# Reading a minibinder's interface with a Bacillus WYL domain protein

The target was a WYL domain-containing protein from Bacillus.

Target sequence: MSYTAKEAKRNGSTGGSSHPICRNKSKKESPFLGELFSAIFNKKVIKISYCRYGNTQRVIQHLRLLITDGNWYCFSWDLDKNEFRNFRCDYIQSVKYKDKESIPFTEETISSLFRKQFNTQRPFSFKVKLSDKGVEQFYKRIYDNISLQEEEQQNKYIIGTFGEKEIDFLVQYFLSFGKEIKIISPEMLRSKYKEYLKDILADCYKIESRSHTK

Starting minibinder: EDFGQPFRPFIRRFRFKGKEKEVEALRFEDGGPSIAISGALLKAMLEDGSMSEVLKHFEELVERLKRER

Predicted structure:
Amino acid sequence: MSYTAKEAKRNGSTGGSSHPICRNKSKKESPFLGELFSAIFNKKVIKISYCRYGNTQRVIQHLRLLITDGNWYCFSWDLDKNEFRNFRCDYIQSVKYKDKESIPFTEETISSLFRKQFNTQRPFSFKVKLSDKGVEQFYKRIYDNISLQEEEQQNKYIIGTFGEKEIDFLVQYFLSFGKEIKIISPEMLRSKYKEYLKDILADCYKIESRSHTK
Amino acid sequence: EDFGQPFRPFIRRFRFKGKEKEVEALRFEDGGPSIAISGALLKAMLEDGSMSEVLKHFEELVERLKRER
């Protein structure tokens, strides 16, 4: 069970097809989406055979379906491990209903726990000054970890938290505000934002320089 | 299973069979937008449309969200 990329590549039967047997099954849609949909709204406990890097069986309570880039995922409570997991639907090989009592999660609890899997590490805080014109832009998309703070009648700020993996996304978010924001803190966010602005400005001058010779 | 770290969910409104509905959408670092579908939303949509219509609708909605960036 060696996972070195060099050794996996050199083993003909494993290197060239470095995917498990199960990956060859359904490349476009899961044959069990109907059963999975039914398990959600009937609140049924199911047993799945799941194959990603080997065959496993899991007894789960299915709570949410996700779709992204053509792939369906099951956000589920794993009753064997007592933890939440996301299972990719095209890796599911079988679905069996179990005559077992489901855990009565509320919709608020499910929503909270689902969101928590994406927000567990946000140790950094940020503060960004916002113009009056920028307030409308802010309200187009509302995020729980970001809020608008008004300190004086004229001074509005966007404040919130983020993790290291979110820096590039956060920069793109603030770039969409154009001149209506100014990043106050932290320095690592401000520096990355300035770097993107310098790149944008440099490209703009290249185009204007060519036009300037007319 | 491993989606990276999204900035935050947001609410996306849409129409299905003439009725307005809402769904939670997500932004991911590299994966683009996705949609998180509750059992309550599924039940409501299945009262008006078939399973295949609901599946197609959400696949199209995700593609539309990718273009709205």

All structures, and every verdict on whether binding rose, fell or held, were computed rather than measured.

## The N-terminal loop and neighboring strands

In round 1, P6S ranked below the running best, the starting design, in predicted binding. The binder's loop residue Pro6 had only grazed target Asn119, yet the variant could not be placed reliably. Proline restricts the backbone, so it may have mattered more for loop shape than for contact.

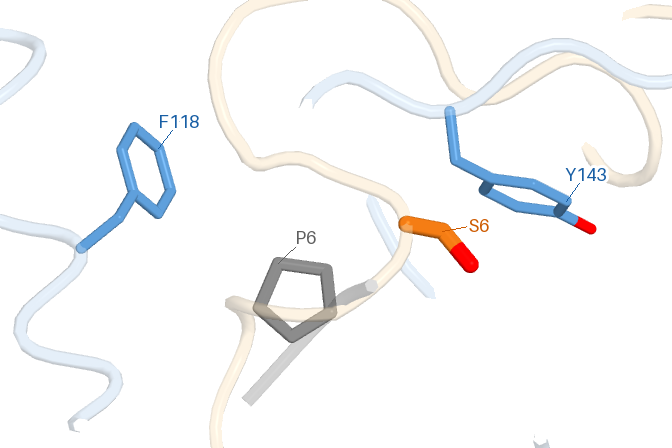
P6S, with the old side chain in gray, the new one in orange, and target Phe118 and Tyr143 in blue. Here and below, any dashes link polar atoms that lie close in one sampled model; the discussion ignores those that don't recur across predictions.

Round 2 tried F7S, and the modelled hold was neither firmer nor looser than that of the running best. Phe7, in the binder's first strand, had brushed target Arg122 and Glu166. Serine kept no steady contact, suggesting that the ring had added little.

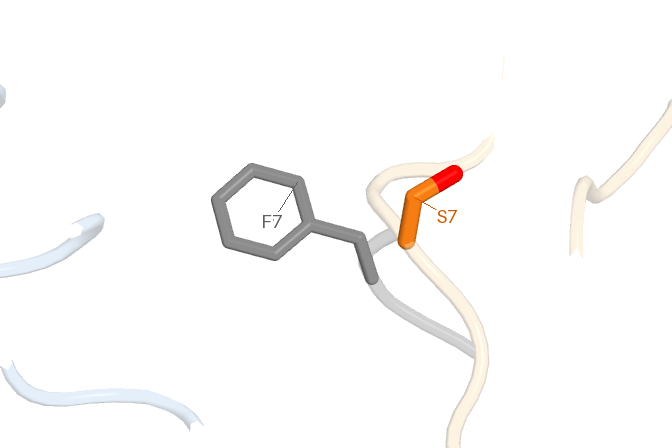
F7S, with no target residue near enough to draw.

Carrying R27P in round 3, the binder was predicted to be about as strong as the running best. Its second-strand Arg27 had rested on target Phe169, near the like charge of target Arg141. Proline had no lasting contact, and the pose shifted. Relief from repulsion may have offset the lost packing.

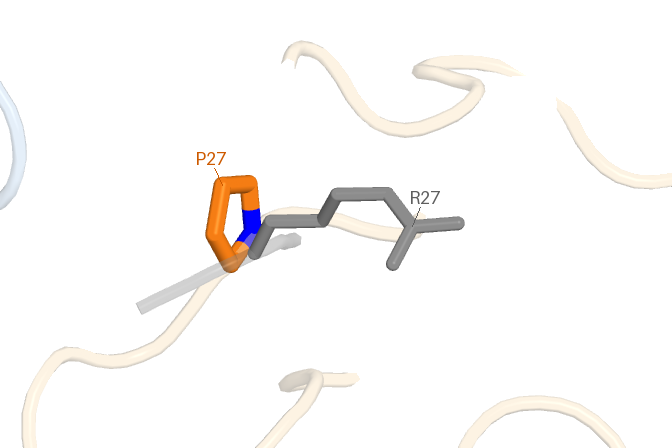
R27P, with no target residue in drawing range.

With F7V in round 4, the binder was expected to bind as avidly as the running best. Its Val7 lay against target Phe118 and made a backbone hydrogen bond to target Arg122, but these new contacts brought no evident benefit.

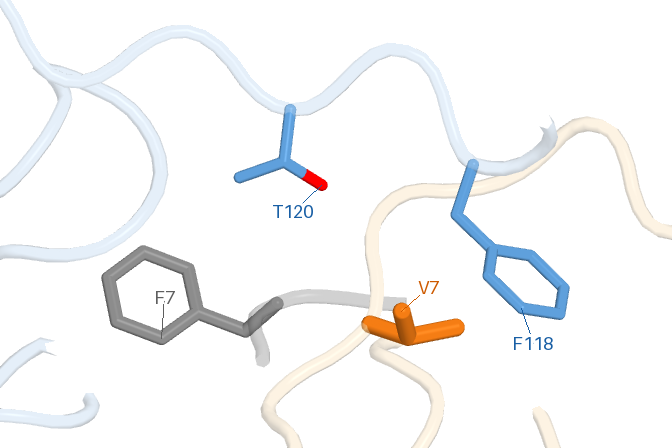
F7V beside target Phe118 and Thr120.

## The first helix, the sheet and the adjoining loops

Round 5's L42F ranked below the running best in computed binding. Leu42, in the binder's first helix, had leaned on target Phe37, and the variant had no dependable pose. A larger, rigid ring may not have fitted where leucine did, although both are hydrophobic.

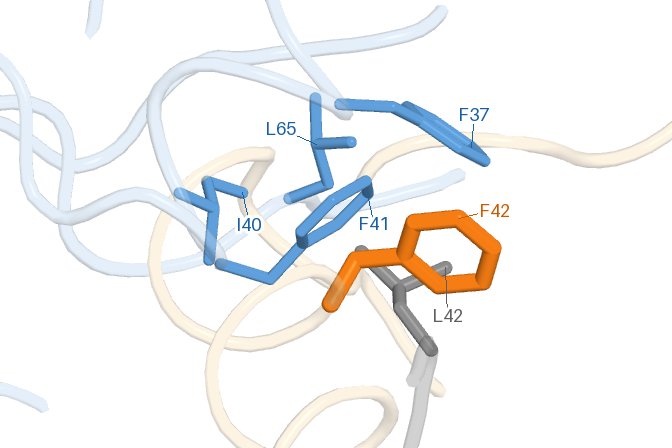
L42F among target Phe37, Ile40, Phe41 and Leu65.

Round 6 paired P6N with E24W, and the predicted hold was far looser than that of the running best. The binder lost both its loop proline and second-strand Glu24, which had formed a salt bridge with target Arg115. Neutral tryptophan cannot replace that charge pairing. No reliable pose emerged, and either substitution could have contributed.

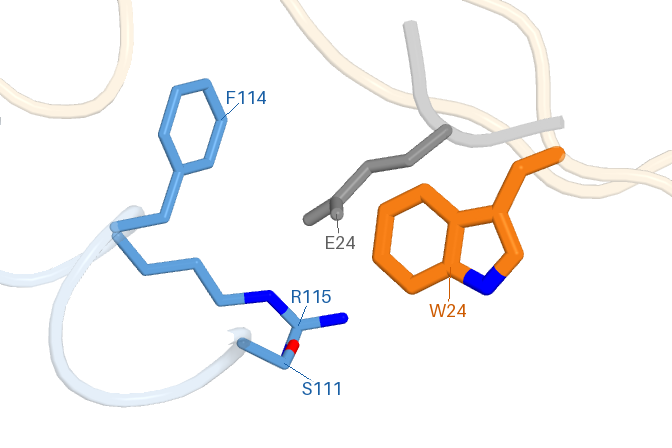
E24W with target Ser111, Phe114 and Arg115.

Carrying F3E in round 7, the binder was modelled as no different in strength from the running best. Its loop residue Phe3 had nestled against target Leu66, Tyr73, Asn86 and Phe118. Glutamate found no steady partner and the pose moved, so this extensive packing was apparently dispensable.

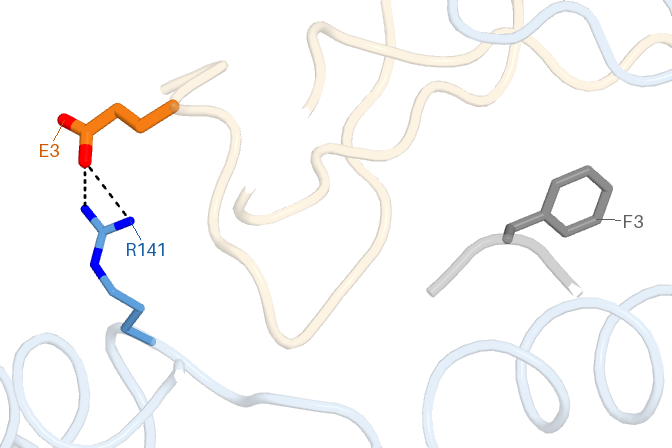
F3E with target Arg141.

With I37R in round 8, the binder was expected to bind less avidly than the running best. Its third-strand Ile37 had hydrogen-bonded backbone to backbone with target Leu65, while its side chain met target Leu65 and Trp72. The variant's placement was uncertain, plausibly because burying a charge on this nonpolar patch is costly.

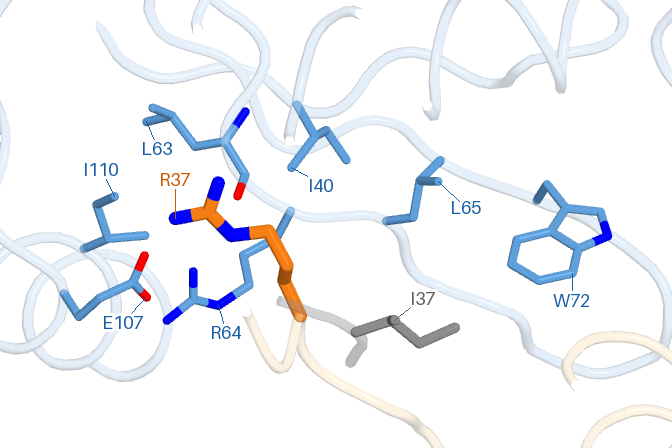
I37R amid target Ile40, Leu63, Arg64, Leu65, Trp72, Glu107 and Ile110.

In round 9, S38I ranked below the running best in predicted binding. Ser38, in the loop after the binder's third strand, had lightly touched target Arg64 and Glu107. A branched, nonpolar side chain may have suited those charged neighbors poorly, though no trustworthy pose was available to show it.

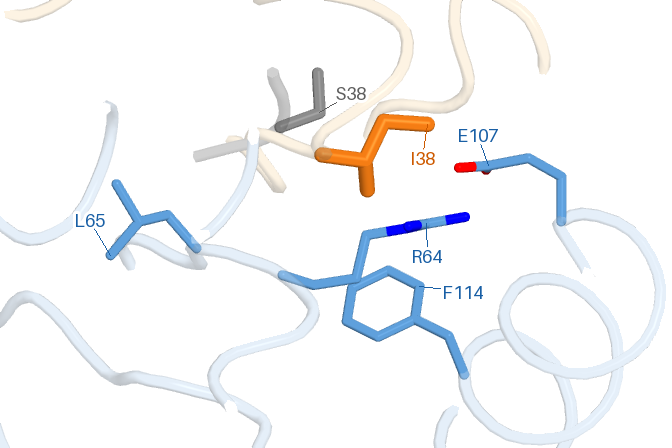
S38I with target Arg64, Leu65, Glu107 and Phe114.

## The second strand and second helix

Round 10 combined E24R and V54P, and the computed hold was looser than that of the running best. Arginine put a positive charge where the binder had paired with target Arg115. Proline, a helix breaker, replaced a second-helix valine that had skimmed target Phe37. Either could explain why no convincing complex emerged.

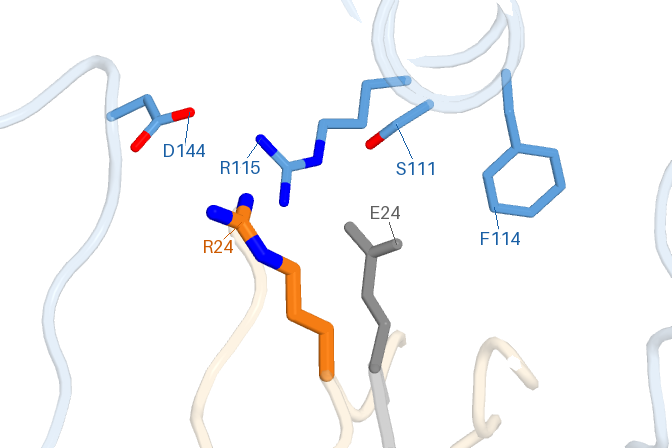
E24R with target Ser111, Phe114, Arg115 and Asp144.

Carrying F7Q and F58Y in round 11, the binder was predicted to be weaker than the running best. Its second-helix Phe58 had just reached target Ile67 and Trp72, and the variant's pose was unresolved. Because position 7 had tolerated serine and valine, suspicion fell on tyrosine's hydroxyl in nonpolar surroundings, but F58Y was not tested alone.

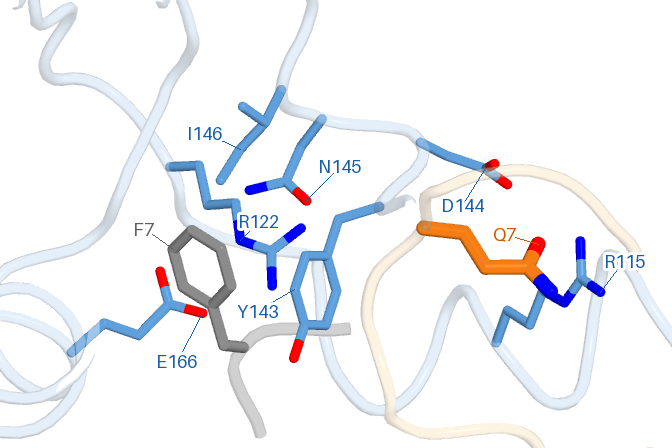
F7Q with target Arg115, Arg122, Tyr143, Asp144, Asn145, Ile146 and Glu166.

With E24G in round 12, the binder was expected to bind less avidly than the running best. Glycine removed the carboxylate that had paired with target Arg115, and the variant could not be positioned with confidence. It may also have loosened the strand, but loss of the acid was common to all three variants at position 24.

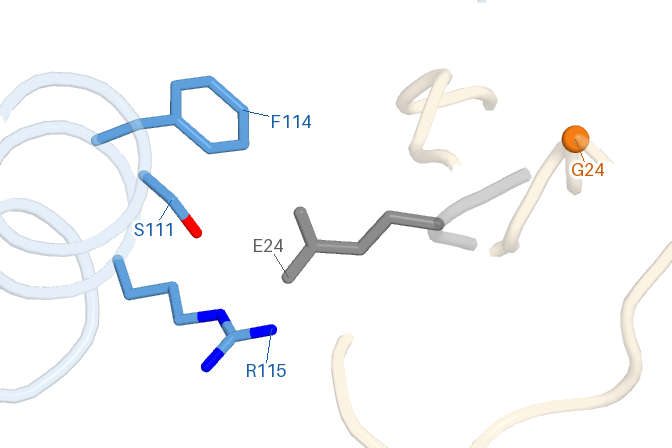
E24G with target Ser111, Phe114 and Arg115.

In round 13, D2H with L26H ranked above the running best in predicted binding. Binder position 2 had no steady contact before or after, and second-strand His26 lay against target Phe114 as leucine had. The pose shifted, bringing binder Glu59 against target Trp72, but the contacts did not clearly explain the gain. Both substitutions were carried forward, the first to be kept.

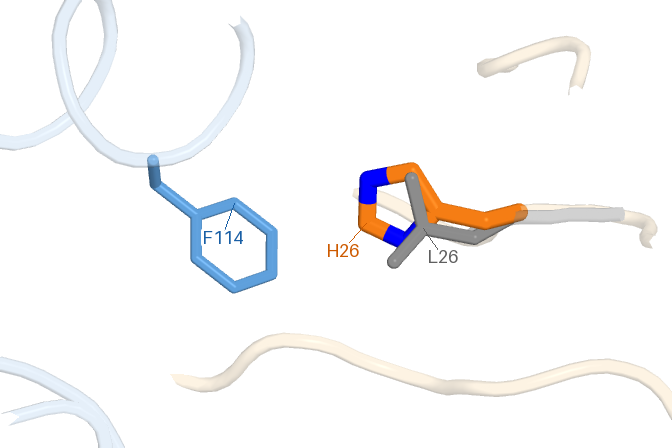
L26H beside target Phe114.

## The third strand and its flanks

Round 14 introduced S34I, and the modelled hold was far firmer than that of the running best. The binder's third-strand Ser34 had contacted target Thr68. Isoleucine kept that contact and reached target Phe118, while binder Ile35 settled against target Ile67. Being nonpolar and beta-branched, isoleucine probably both covered the aromatic surface and steadied the pairing strand. S34I was kept.

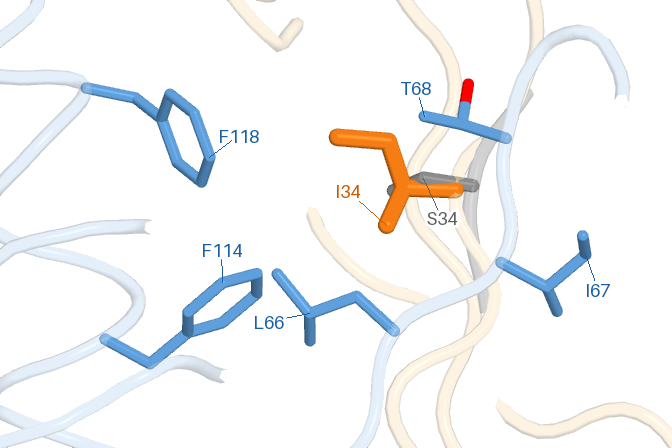
S34I with target Leu66, Ile67, Thr68, Phe114 and Phe118.

Carrying P33V in round 15, the binder was predicted to be about as strong as the running best, which stayed unchanged. This binder loop position hydrogen-bonded to target Thr68 through its backbone with either residue, which may explain why the side chain mattered little.

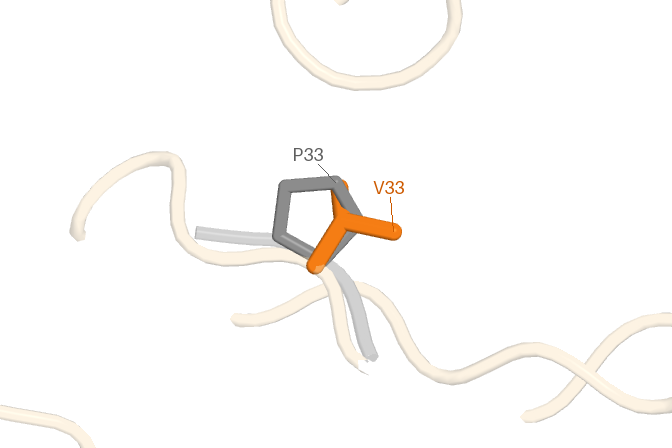
P33V, with no target residue close enough to show.

With F7Y and G39L in round 16, the binder was expected to bind as avidly as the running best. Its Phe7 had by now lain against target Glu166, Phe169 and Leu170, with a backbone hydrogen bond to Arg122. In a shifted pose, tyrosine met target Arg115 and Phe118 instead. Leu39, in the binder's first helix, covered target Ile40 and Phe41, which glycine had scarcely reached. Gains and losses may have cancelled, and neither substitution was kept.

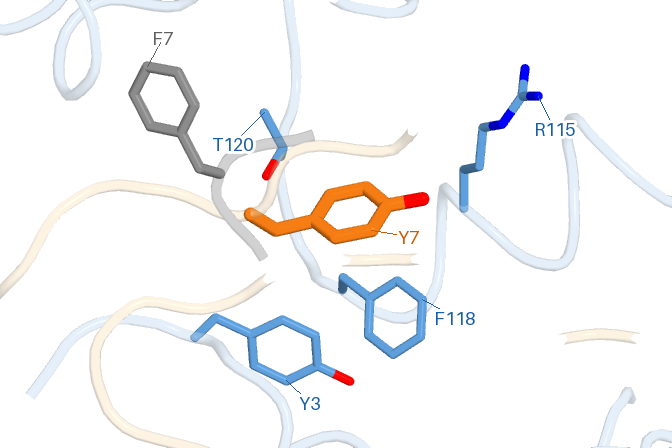
F7Y with target Tyr3, Arg115, Phe118 and Thr120.

## The target's aromatic surfaces

In round 17, H26L ranked above the running best in computed binding. Binder His26 had contacted only target Phe114, whereas the restored leucine also reached Arg115 and Phe118, probably suiting the aromatic patch better than a polar ring. The pose shifted, and binder Phe3 left target Phe118 and gained Tyr143, Asn145 and Glu166. H26L was kept. This hinted that D2H had driven round 13's gain, although S34I had since changed the context.

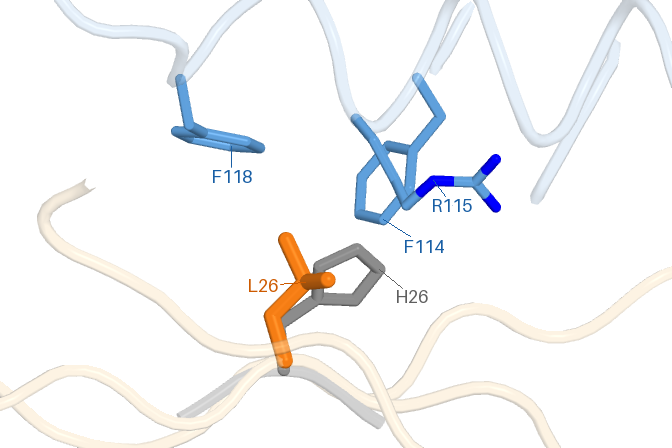
H26L with target Phe114, Arg115 and Phe118.

Round 18 joined H2R with F3E, and the predicted hold was neither firmer nor looser than that of the running best. Binder position 2 moved from target Tyr143 to Phe118. Position 3 traded a broad patch, including target Ile146, Phe169 and Leu170, for a salt bridge with target Lys165. The loop seemed able to find alternative partners as the pose shifted, and neither substitution was kept.

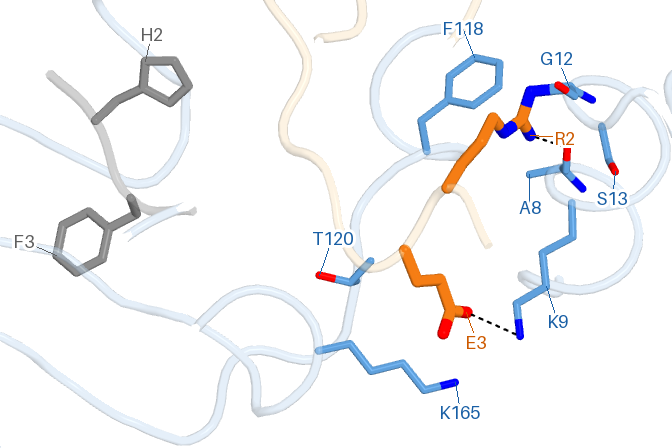
H2R and F3E with target Ala8, Lys9, Gly12, Ser13, Phe118, Thr120 and Lys165.

## The whole interface

The best design overall was: EHFGQPFRPFIRRFRFKGKEKEVEALRFEDGGPIIAISGALLKAMLEDGSMSEVLKHFEELVERLKRER

It differed from the start by D2H and S34I, and ranked far above it in predicted binding, with a confidently modelled interface.

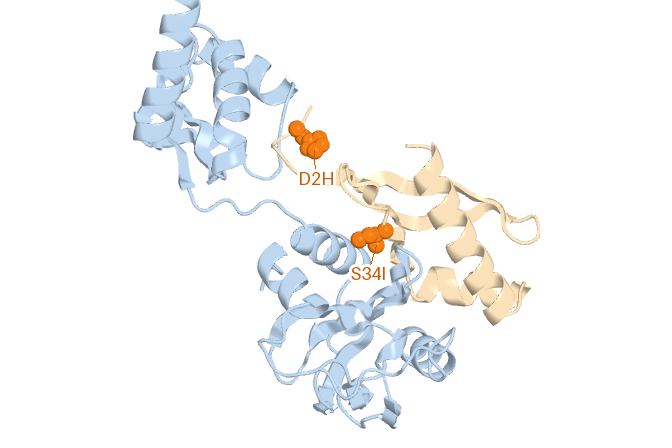
The whole complex, with the target in pale blue, the binder in pale orange, and the D2H and S34I side chains as orange spheres.

The predictions favored a binder strand paired with the target's, Ile35 to target Ile67 and Ile37 to target Leu65, with nonpolar side chains around it. Binder Ile34 and Leu26 were preferred over polar alternatives against target Phe114 and Phe118. Isoleucine suited position 37 beside target Trp72, and leucine suited position 42 against target Phe37. The models also favored glutamate at position 24 opposite target Arg115, proline at 6, serine at 38 and, tentatively, histidine over aspartate at 2.

They disfavored removing the acid at binder position 24, putting arginine at 37, or adding bulk at 38 or 42. V54P and F58Y were suspect, though seen only in pairs. Binder positions 3, 7, 27 and 33 tolerated change, and new contacts there did not by themselves improve predicted binding.